Designing a minibinder against a pyrimidine dimer DNA glycosylase

The target is a pyrimidine dimer DNA glycosylase, a type of enzyme that begins the repair of DNA damaged by ultraviolet light. The site considered here combines a helical surface, bearing both nonpolar and acidic side chains, with a neighboring loop.

Target sequence: MRLWHYELLSVLPRCQLVSQLRECTAIAKNIHKYGTPNHLLVNKISDYDIRDFNIYCNKVIYYMLQRGYNVSESTLDKLEEYTNFKLVGSPSLEYSTVFKDWHNKEYLRICMANLYEKHISQGESQITDEEWQKIIDKYKKITKEEYKV

The starting binder has 67 residues and three helices: GDDDDFGFFDFSEELFEAMAEDGDMFDEETIEIFRRLARRTKSPRLRRFARNFVSFAERFNEYKRRQ

Modelled complex:
């Protein structure tokens, strides 16, 4: 369970983007229960204002809808119940930043390494050459550096 | 509140103008995706989302064309 760096959401391959919404819903459920989550990552989200997580969920949904993917009413109901999430239709979401000091350049490079592993590993969720090119182009736009393995 | 549900998203003209200086126009294929979503969805939340996107994107693109 993870949150991909928020700047990568626009270029995530289909499998990673769809899975991210499912993971966001699971995270929201854990936040709602006040229980100890299974992962330190969920606890790290709790160090931030819930609005950061709600903006992140809005970004994931925004990019899914931009690609014509379905987002169920059940998913929206769960997010609203668990975190008081509100779906916001604003392209300004592309400019919103979240998780200050956590979603930084070091974390971006950790995410890139994980995506690279999925690019070179065989399987149904393998990242294609075309998808990987979009990811490294985005990395270059963010950092002004070429991504090197 | 009466219109305060949008409190953590900036709707100011300053944001609009800042985006216009540095941002690119929204492509028409993307706008059409959201127009189609707004027409076909049975979800009031998704319909509102799609309509808001189209309205903003059309205004933004018109502003960019006049620059």
């Amino acid at each position: 369970m993870r949150l991909w760096h928020y700047e990568l959401l626009s270029v995530l391959p289909r499998c990673q983007l769809v899975s991210q919404l499912r993971e966001c819903t699971a995270i929201a459920k854990n936040i709602h229960k006040y229980g100890t989550p299974n992962h330190l990552l969920v606890n790290k989200i709790s160090d931030y204002d819930i609005r950061d997580f709600n903006i992140y969920c809005n970004k994931v949904i925004y990019y899914m809808l931009q690609r014509g993917y379905n987002v169920s009413e059940s998913t929206l109901d769960k997010l609203e119940e668990y975190t008081n999430f509100k779906l916001v239709g604003s392209p300004s979401l592309e400019y919103s930043t979240v998780f200050k000091d956590w979603h930084n350049k070091e974390y971006l490079r950790i995410c890139m390494a994980n995506l690279y592993e999925k690019h070179i590993s065989q399987g149904e969720s393998q990242i294609t050459d075309e998808e990987w090119q979009k990811i490294i182009d985005k990395y270059k736009k963010i950092t002004k550096e070429e991504y090197k393995v | 509140g009466d219109d305060d549900d949008f409190g953590f998203f900036d709707f100011s003209e300053e944001l609009f103008e800042a985006m216009a200086e540095d941002g690119d126009m929204f492509d028409e294929e993307t706008i059409e995706i959201f127009r189609r979503l707004a027409r076909r969805t049975k979800s009031p939340r998704l319909r509102r989302f799609a309509r808001n996107f189209v309205s903003f994107a059309e205004r933004f693109n018109e502003y960019k064309r006049r620059q």

On the target, Y62, L65 and Q66 lie together on one helix, E73, L76, D77 and E80 form a largely acidic patch, and the loop runs from L87 to S92. The binder faces this site mainly with its second and third helices. Each trial mutates the best design so far and is judged against it. Every structure and outcome here is a computer prediction, and none has been measured.

Trial 1 makes the mutation F34K, and predicted binding deteriorates. In the binder's second helix, F34 rests against target Y62, L65 and Q66, whereas lysine only grazes Q66. The binder shifts, its T30 and L37 lose their contacts, and its F8 finds new ones at target I55, V88 and L93. A flexible, charged side chain is probably a poor substitute for a ring on this mostly nonpolar surface.

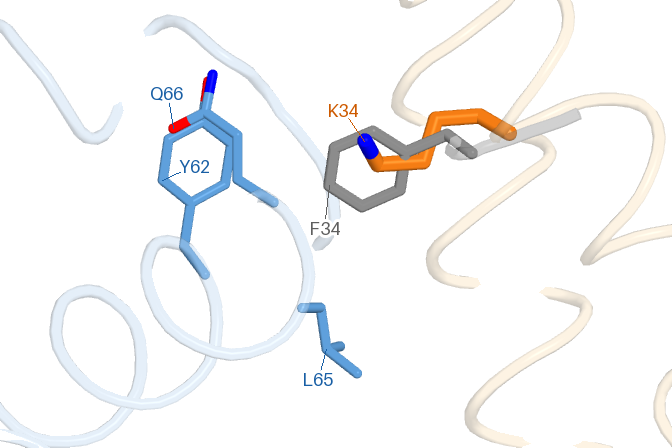
F34K beside target Y62, L65 and Q66, with the old side chain in gray, the new one in orange and target residues in blue. Only one of the repeated predictions is pictured each time, with dashes for its possible hydrogen bonds; some don't hold up in repeat predictions, and the text doesn't count them.

Trial 2 tests F49L, which is classed as neutral for predicted affinity. From the third helix, F49 spans target Y62 and L65 and the loop residues L87, V88 and G89. Leucine keeps L65, L87 and G89, although binder F34, L37 and N52 each give up some packing. A smaller hydrophobic residue apparently covers enough of the surface, but it brings no advantage and F49 stays.

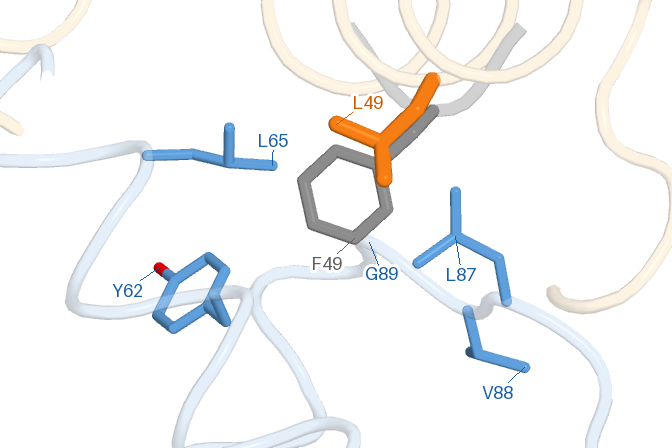
F49L with target Y62, L65, L87, V88 and G89.

Introduced together in trial 3, I33Q/S43K/R45I are a large setback for predicted binding. The model can no longer place the binder with confidence, so only the old contacts can guide us. Binder I33 lay against target Q66, S43 hydrogen-bonded to E73, and R45, in the third helix, formed salt bridges with E73, D77 and E80. Isoleucine cannot pair with those acids, which is a plausible cause, but the three mutations cannot be separated.

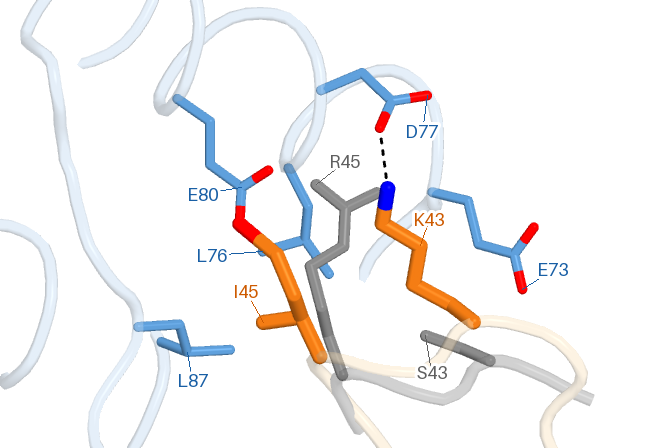
R45I and S43K with target E73, L76, D77, E80 and L87.

With F9H/S43D in trial 4, predicted affinity holds. Both positions are in binder loops. Histidine gives up the contact F9 made with target V88, and aspartate replaces a hydrogen bond to target E73 with a nearby like charge. Binder R45 also loses its bridge to E73, and T30 and F34 lose some packing. The contacts do not explain why this costs so little. The pair is not kept.

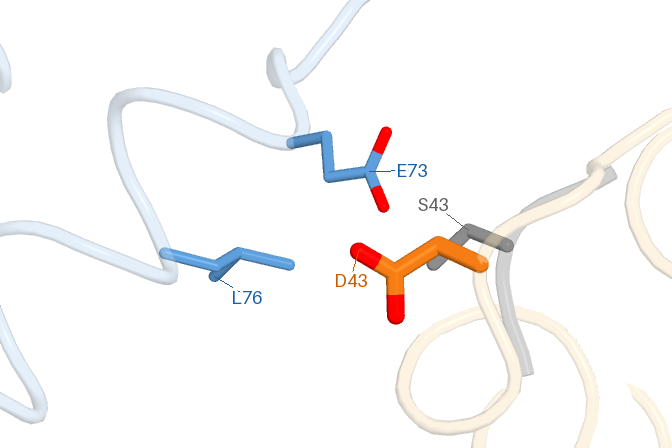
S43D near target E73 and L76.

Trial 5 combines R45N/N52T, and predicted binding deteriorates sharply. Again no reliable placement emerges. Asparagine is too short to reproduce arginine's reach across the target's acidic patch, and it has no charge. Threonine replaces a residue that touched target G89 and may contribute, but the loss of R45 is what this trial shares with trial 3.

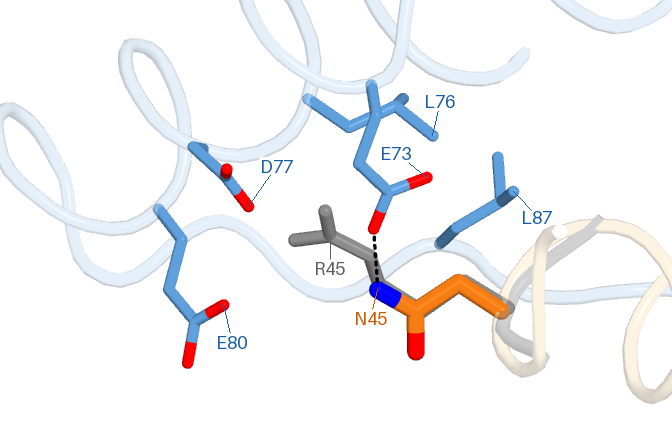
R45N with target E73, L76, D77, E80 and L87.

Trial 6 makes F53V, which the prediction classes as affinity-enhancing. In the third helix, F53 lay against target Y62 and P91, while valine keeps Y62 and meets G89 in place of P91. Elsewhere, binder D24 gains a salt bridge to target K141, T30 a hydrogen bond to Q66, and F49 a contact with L93. The smaller side chain may let the binder settle more comfortably against the target. F53V is carried forward.

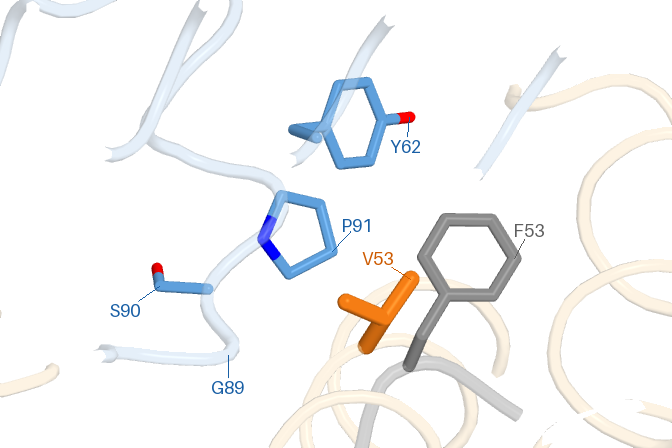
F53V with target Y62, G89, S90 and P91.

Introduced into this design in trial 7, M19Y/D22H improve predicted binding. Both lie in the first helix. M19 touched target S92 and Y95, whereas tyrosine only brushes E94. Histidine, replacing an aspartate with no lasting contact, now lies against Y95, and binder F49 lets go of L93. Pairing one ring with another may account for the gain, though neither mutation is tested alone. Both join the best design so far.

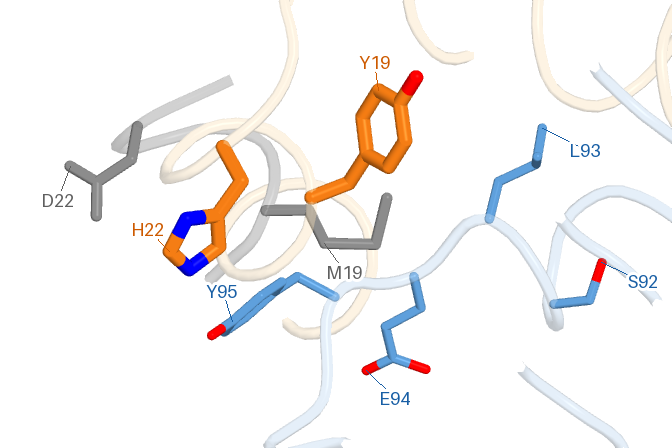
M19Y and D22H with target S92, L93, E94 and Y95.

As a result of T30I/R45K in trial 8, predicted affinity decreases. Isoleucine in the second helix still touches target Q66 but lacks the hydroxyl with which threonine bonded to it. Lysine keeps the salt bridges to target D77 and E80 and loses the one to E73. Binder Y19 and L46 gain packing, while D24 parts from target K141. Either mutation could be responsible.

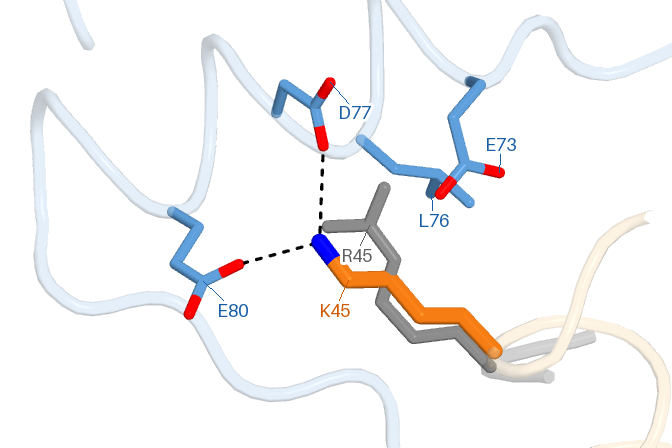
R45K, as modelled alongside T30I, with target E73, L76, D77 and E80.

Trial 9 takes R45K alone, and predicted binding deteriorates. Lysine again pairs with target D77 and E80 but not E73, and a contact between binder L46 and target L65 does not compensate. Positive charge is therefore only part of the requirement. Arginine's broad guanidinium group can probably engage more of the acidic patch at once than lysine's single amino group.

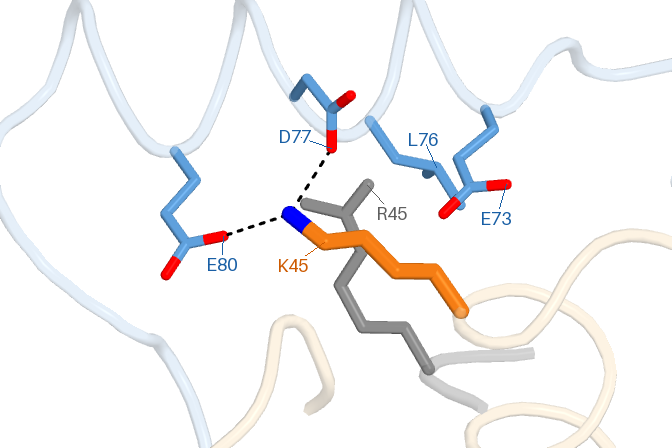
R45K alone with target E73, L76, D77 and E80.

Trial 10 tests F6Y/T30I, classed as reducing predicted affinity. Y6, in the binder's opening loop, only skims target K86, and I30 again forfeits the hydrogen bond to target Q66. The binder shifts, so that its Y19 bonds to the backbone of target S92 while its D24 loses K141. That salt bridge disappears in both designs containing T30I, suggesting that threonine helps hold the binder in position, although the mutation is not isolated.

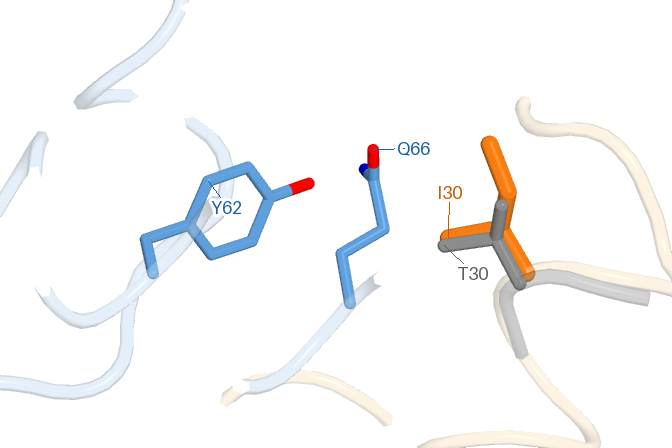
T30I with target Y62 and Q66.

Introduced alone in trial 11, I33F is a large setback for predicted binding. Isoleucine in the second helix touches only target Q66, while phenylalanine reaches L65 and G68 as well. These contacts do not explain the decline. The rigid ring may be too bulky for the position, and in any case touching more of the target does not guarantee a better design.

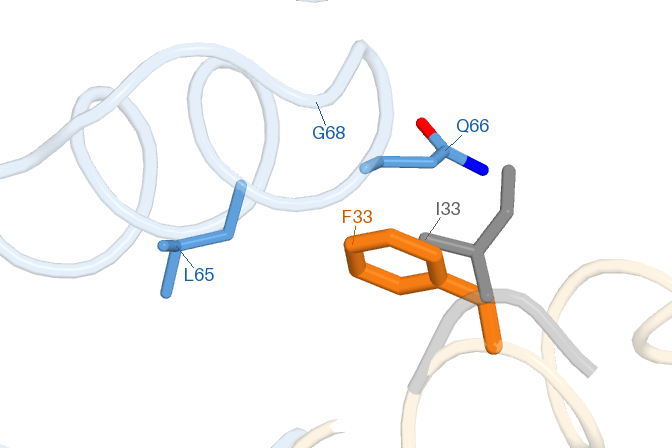
I33F with target L65, Q66 and G68.

With F6Y/F11Y/N52G in trial 12, predicted affinity increases. Y6 has no persistent contact with the target, and Y11, also in the opening loop, lies against target S90 just as phenylalanine did. In the third helix, glycine only grazes target G89 and S90, where asparagine rested on G89. Removing that side chain might ease the approach to the target's loop, but the contacts offer no clear explanation and no single mutation can be credited. All three are carried forward.

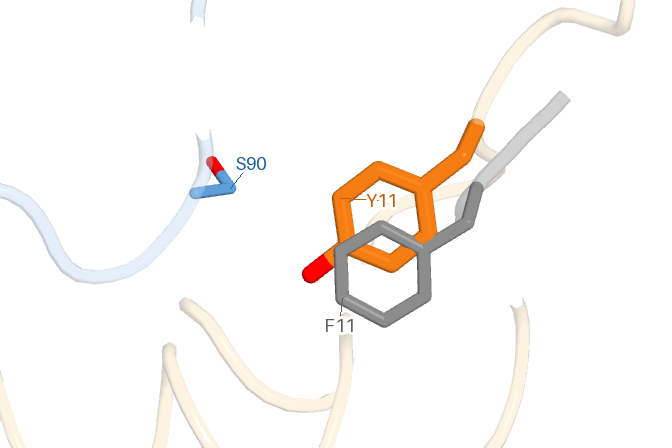
F11Y beside target S90.

Trial 13 combines L15M/R45Y, and predicted binding deteriorates. Methionine in the first helix keeps target L93 but loses P91. Tyrosine lies across target E73, L76 and E80 and hydrogen-bonds to D77, yet it cannot replace arginine's salt bridges or its bond to the E73 backbone. Binder R48 picks up a bridge to E80, and Y11 leaves S90. The lost charge is a likely cause, though L15M may share responsibility.

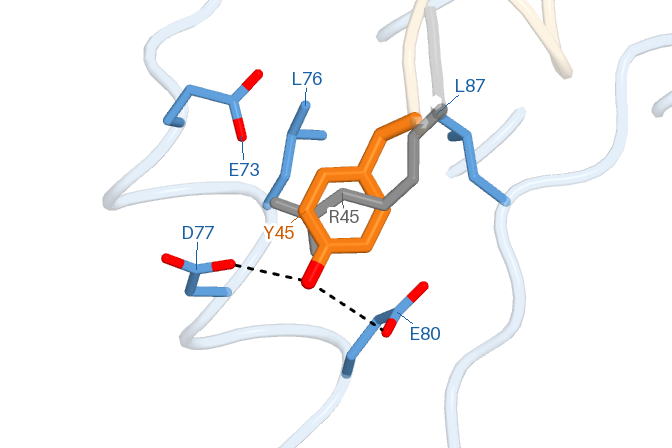
R45Y with target E73, L76, D77, E80 and L87.

Trial 14 makes D24A, which the prediction classes as affinity-reducing. D24 sits in the loop after the binder's first helix and pairs with target K141. Alanine makes no lasting contact, and new packing between binder L15 and target Y95 does not offset this. Since nothing else is mutated, the result is good evidence that the salt bridge contributes in the model.

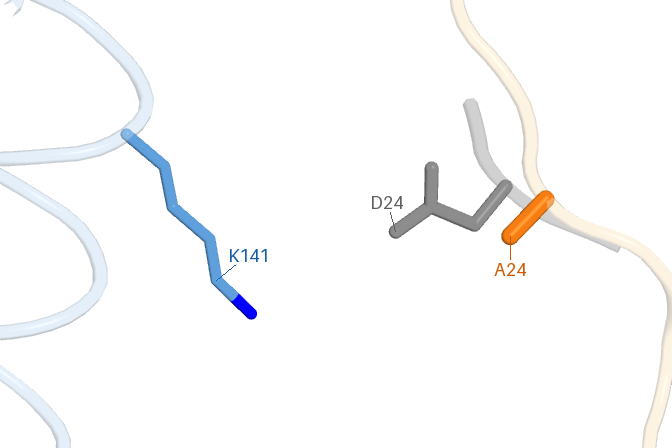
D24A near target K141.

Introduced in trial 15, Y6D is a setback for predicted binding. Neither residue is in steady contact with the target. Binder D24, F56 and F60 gain contacts with target Y95, while F56 leaves S90, but these changes give no clear reason for the decline. Another negative charge in an already acidic stretch of the binder may act indirectly.

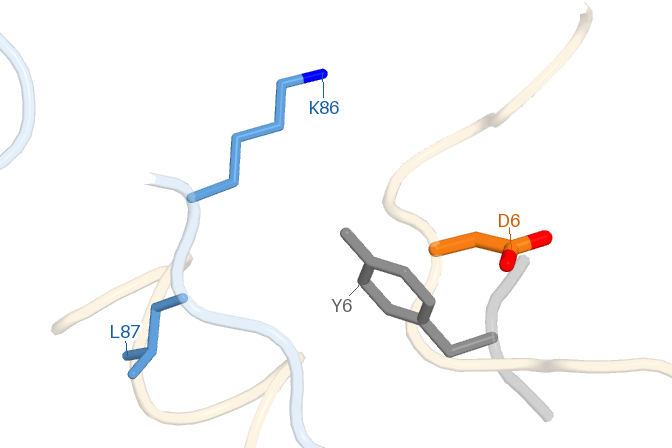
Y6D with target K86 and L87.

As a result of D24E/I33S in trial 16, predicted affinity decreases. Glutamate preserves the salt bridge to target K141, and serine exchanges isoleucine's packing on target Q66 for a hydrogen bond to its backbone. The binder shifts, its Y11 losing target S90 and its L46 gaining L65. The lost packing could be the cause, but so could the longer acid at position 24.

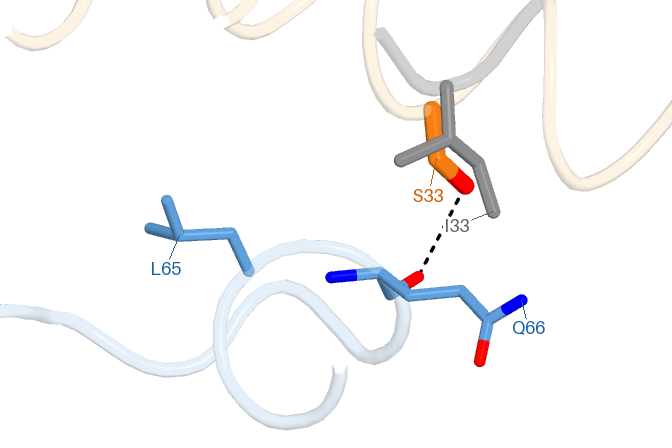
I33S with target L65 and Q66.

Trial 17 pairs F26D/R45K, and predicted binding deteriorates. In the loop before the second helix, aspartate hydrogen-bonds to target Y62, which F26 only brushed. Lysine again loses the salt bridge to target E73, along with the bond to its backbone, while binder R48 gains links to E80 and the L87 backbone. R45K was unfavorable alone in an earlier design and may suffice to explain this, leaving the worth of F26D unknown.

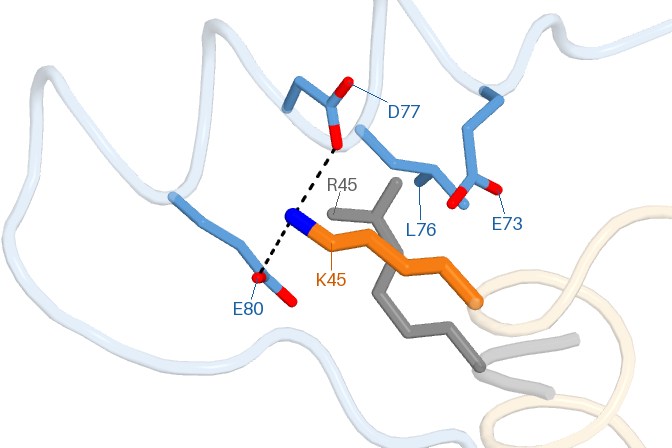
R45K, as modelled alongside F26D, with target E73, L76, D77 and E80.

Trial 18 tests D2E, classed as neutral for predicted affinity. The position is near the binder's amino terminus, and neither acid holds a contact with the target. A conservative change away from the interface would be expected to do little, and it is not kept.

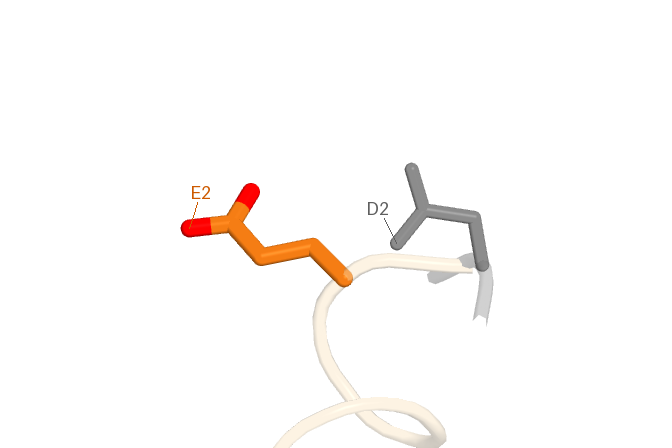
D2E, with the old binder overlaid on the new pose and no target residue near enough to draw.

The best design overall is that of trial 12, carrying F6Y/F11Y/M19Y/D22H/N52G/F53V. Its predicted binding is far better than that of the starting binder, and its interface is modelled with confidence.

Final sequence: GDDDDYGFFDYSEELFEAYAEHGDMFDEETIEIFRRLARRTKSPRLRRFARGVVSFAERFNEYKRRQ

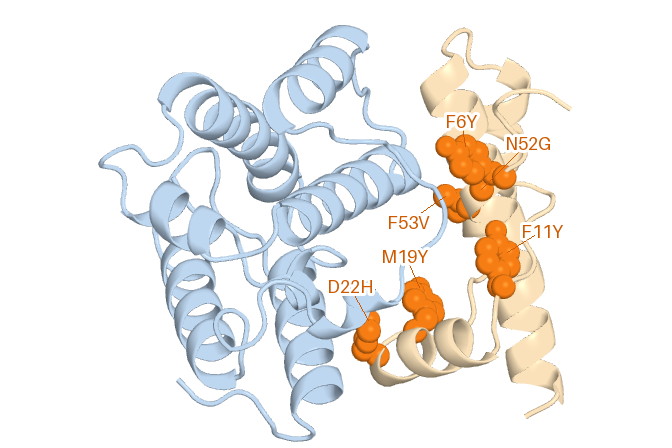
The final complex, with the target in pale blue, the binder in pale orange and side chains that differ from the start as orange spheres.

Against this target, the predictions favor arginine at binder position 45, facing the target's E73, D77 and E80, and an acid at position 24, preferably the original aspartate, opposite K141. They favor hydrophobic cover for target Y62, L65 and the adjoining loop, with phenylalanine at binder position 34, phenylalanine or leucine at 49, and the smaller valine at 53. Beside target Q66, they favor isoleucine at 33 and, less certainly, a hydrogen-bonding threonine at 30. Binder Y19 and H22 are favored as a pair, and Y6, Y11 and G52 as a group. The changes to avoid are replacing R45, even with lysine, putting lysine at 34 or a bulky ring at 33, removing the charge at 24, and placing aspartate at 6.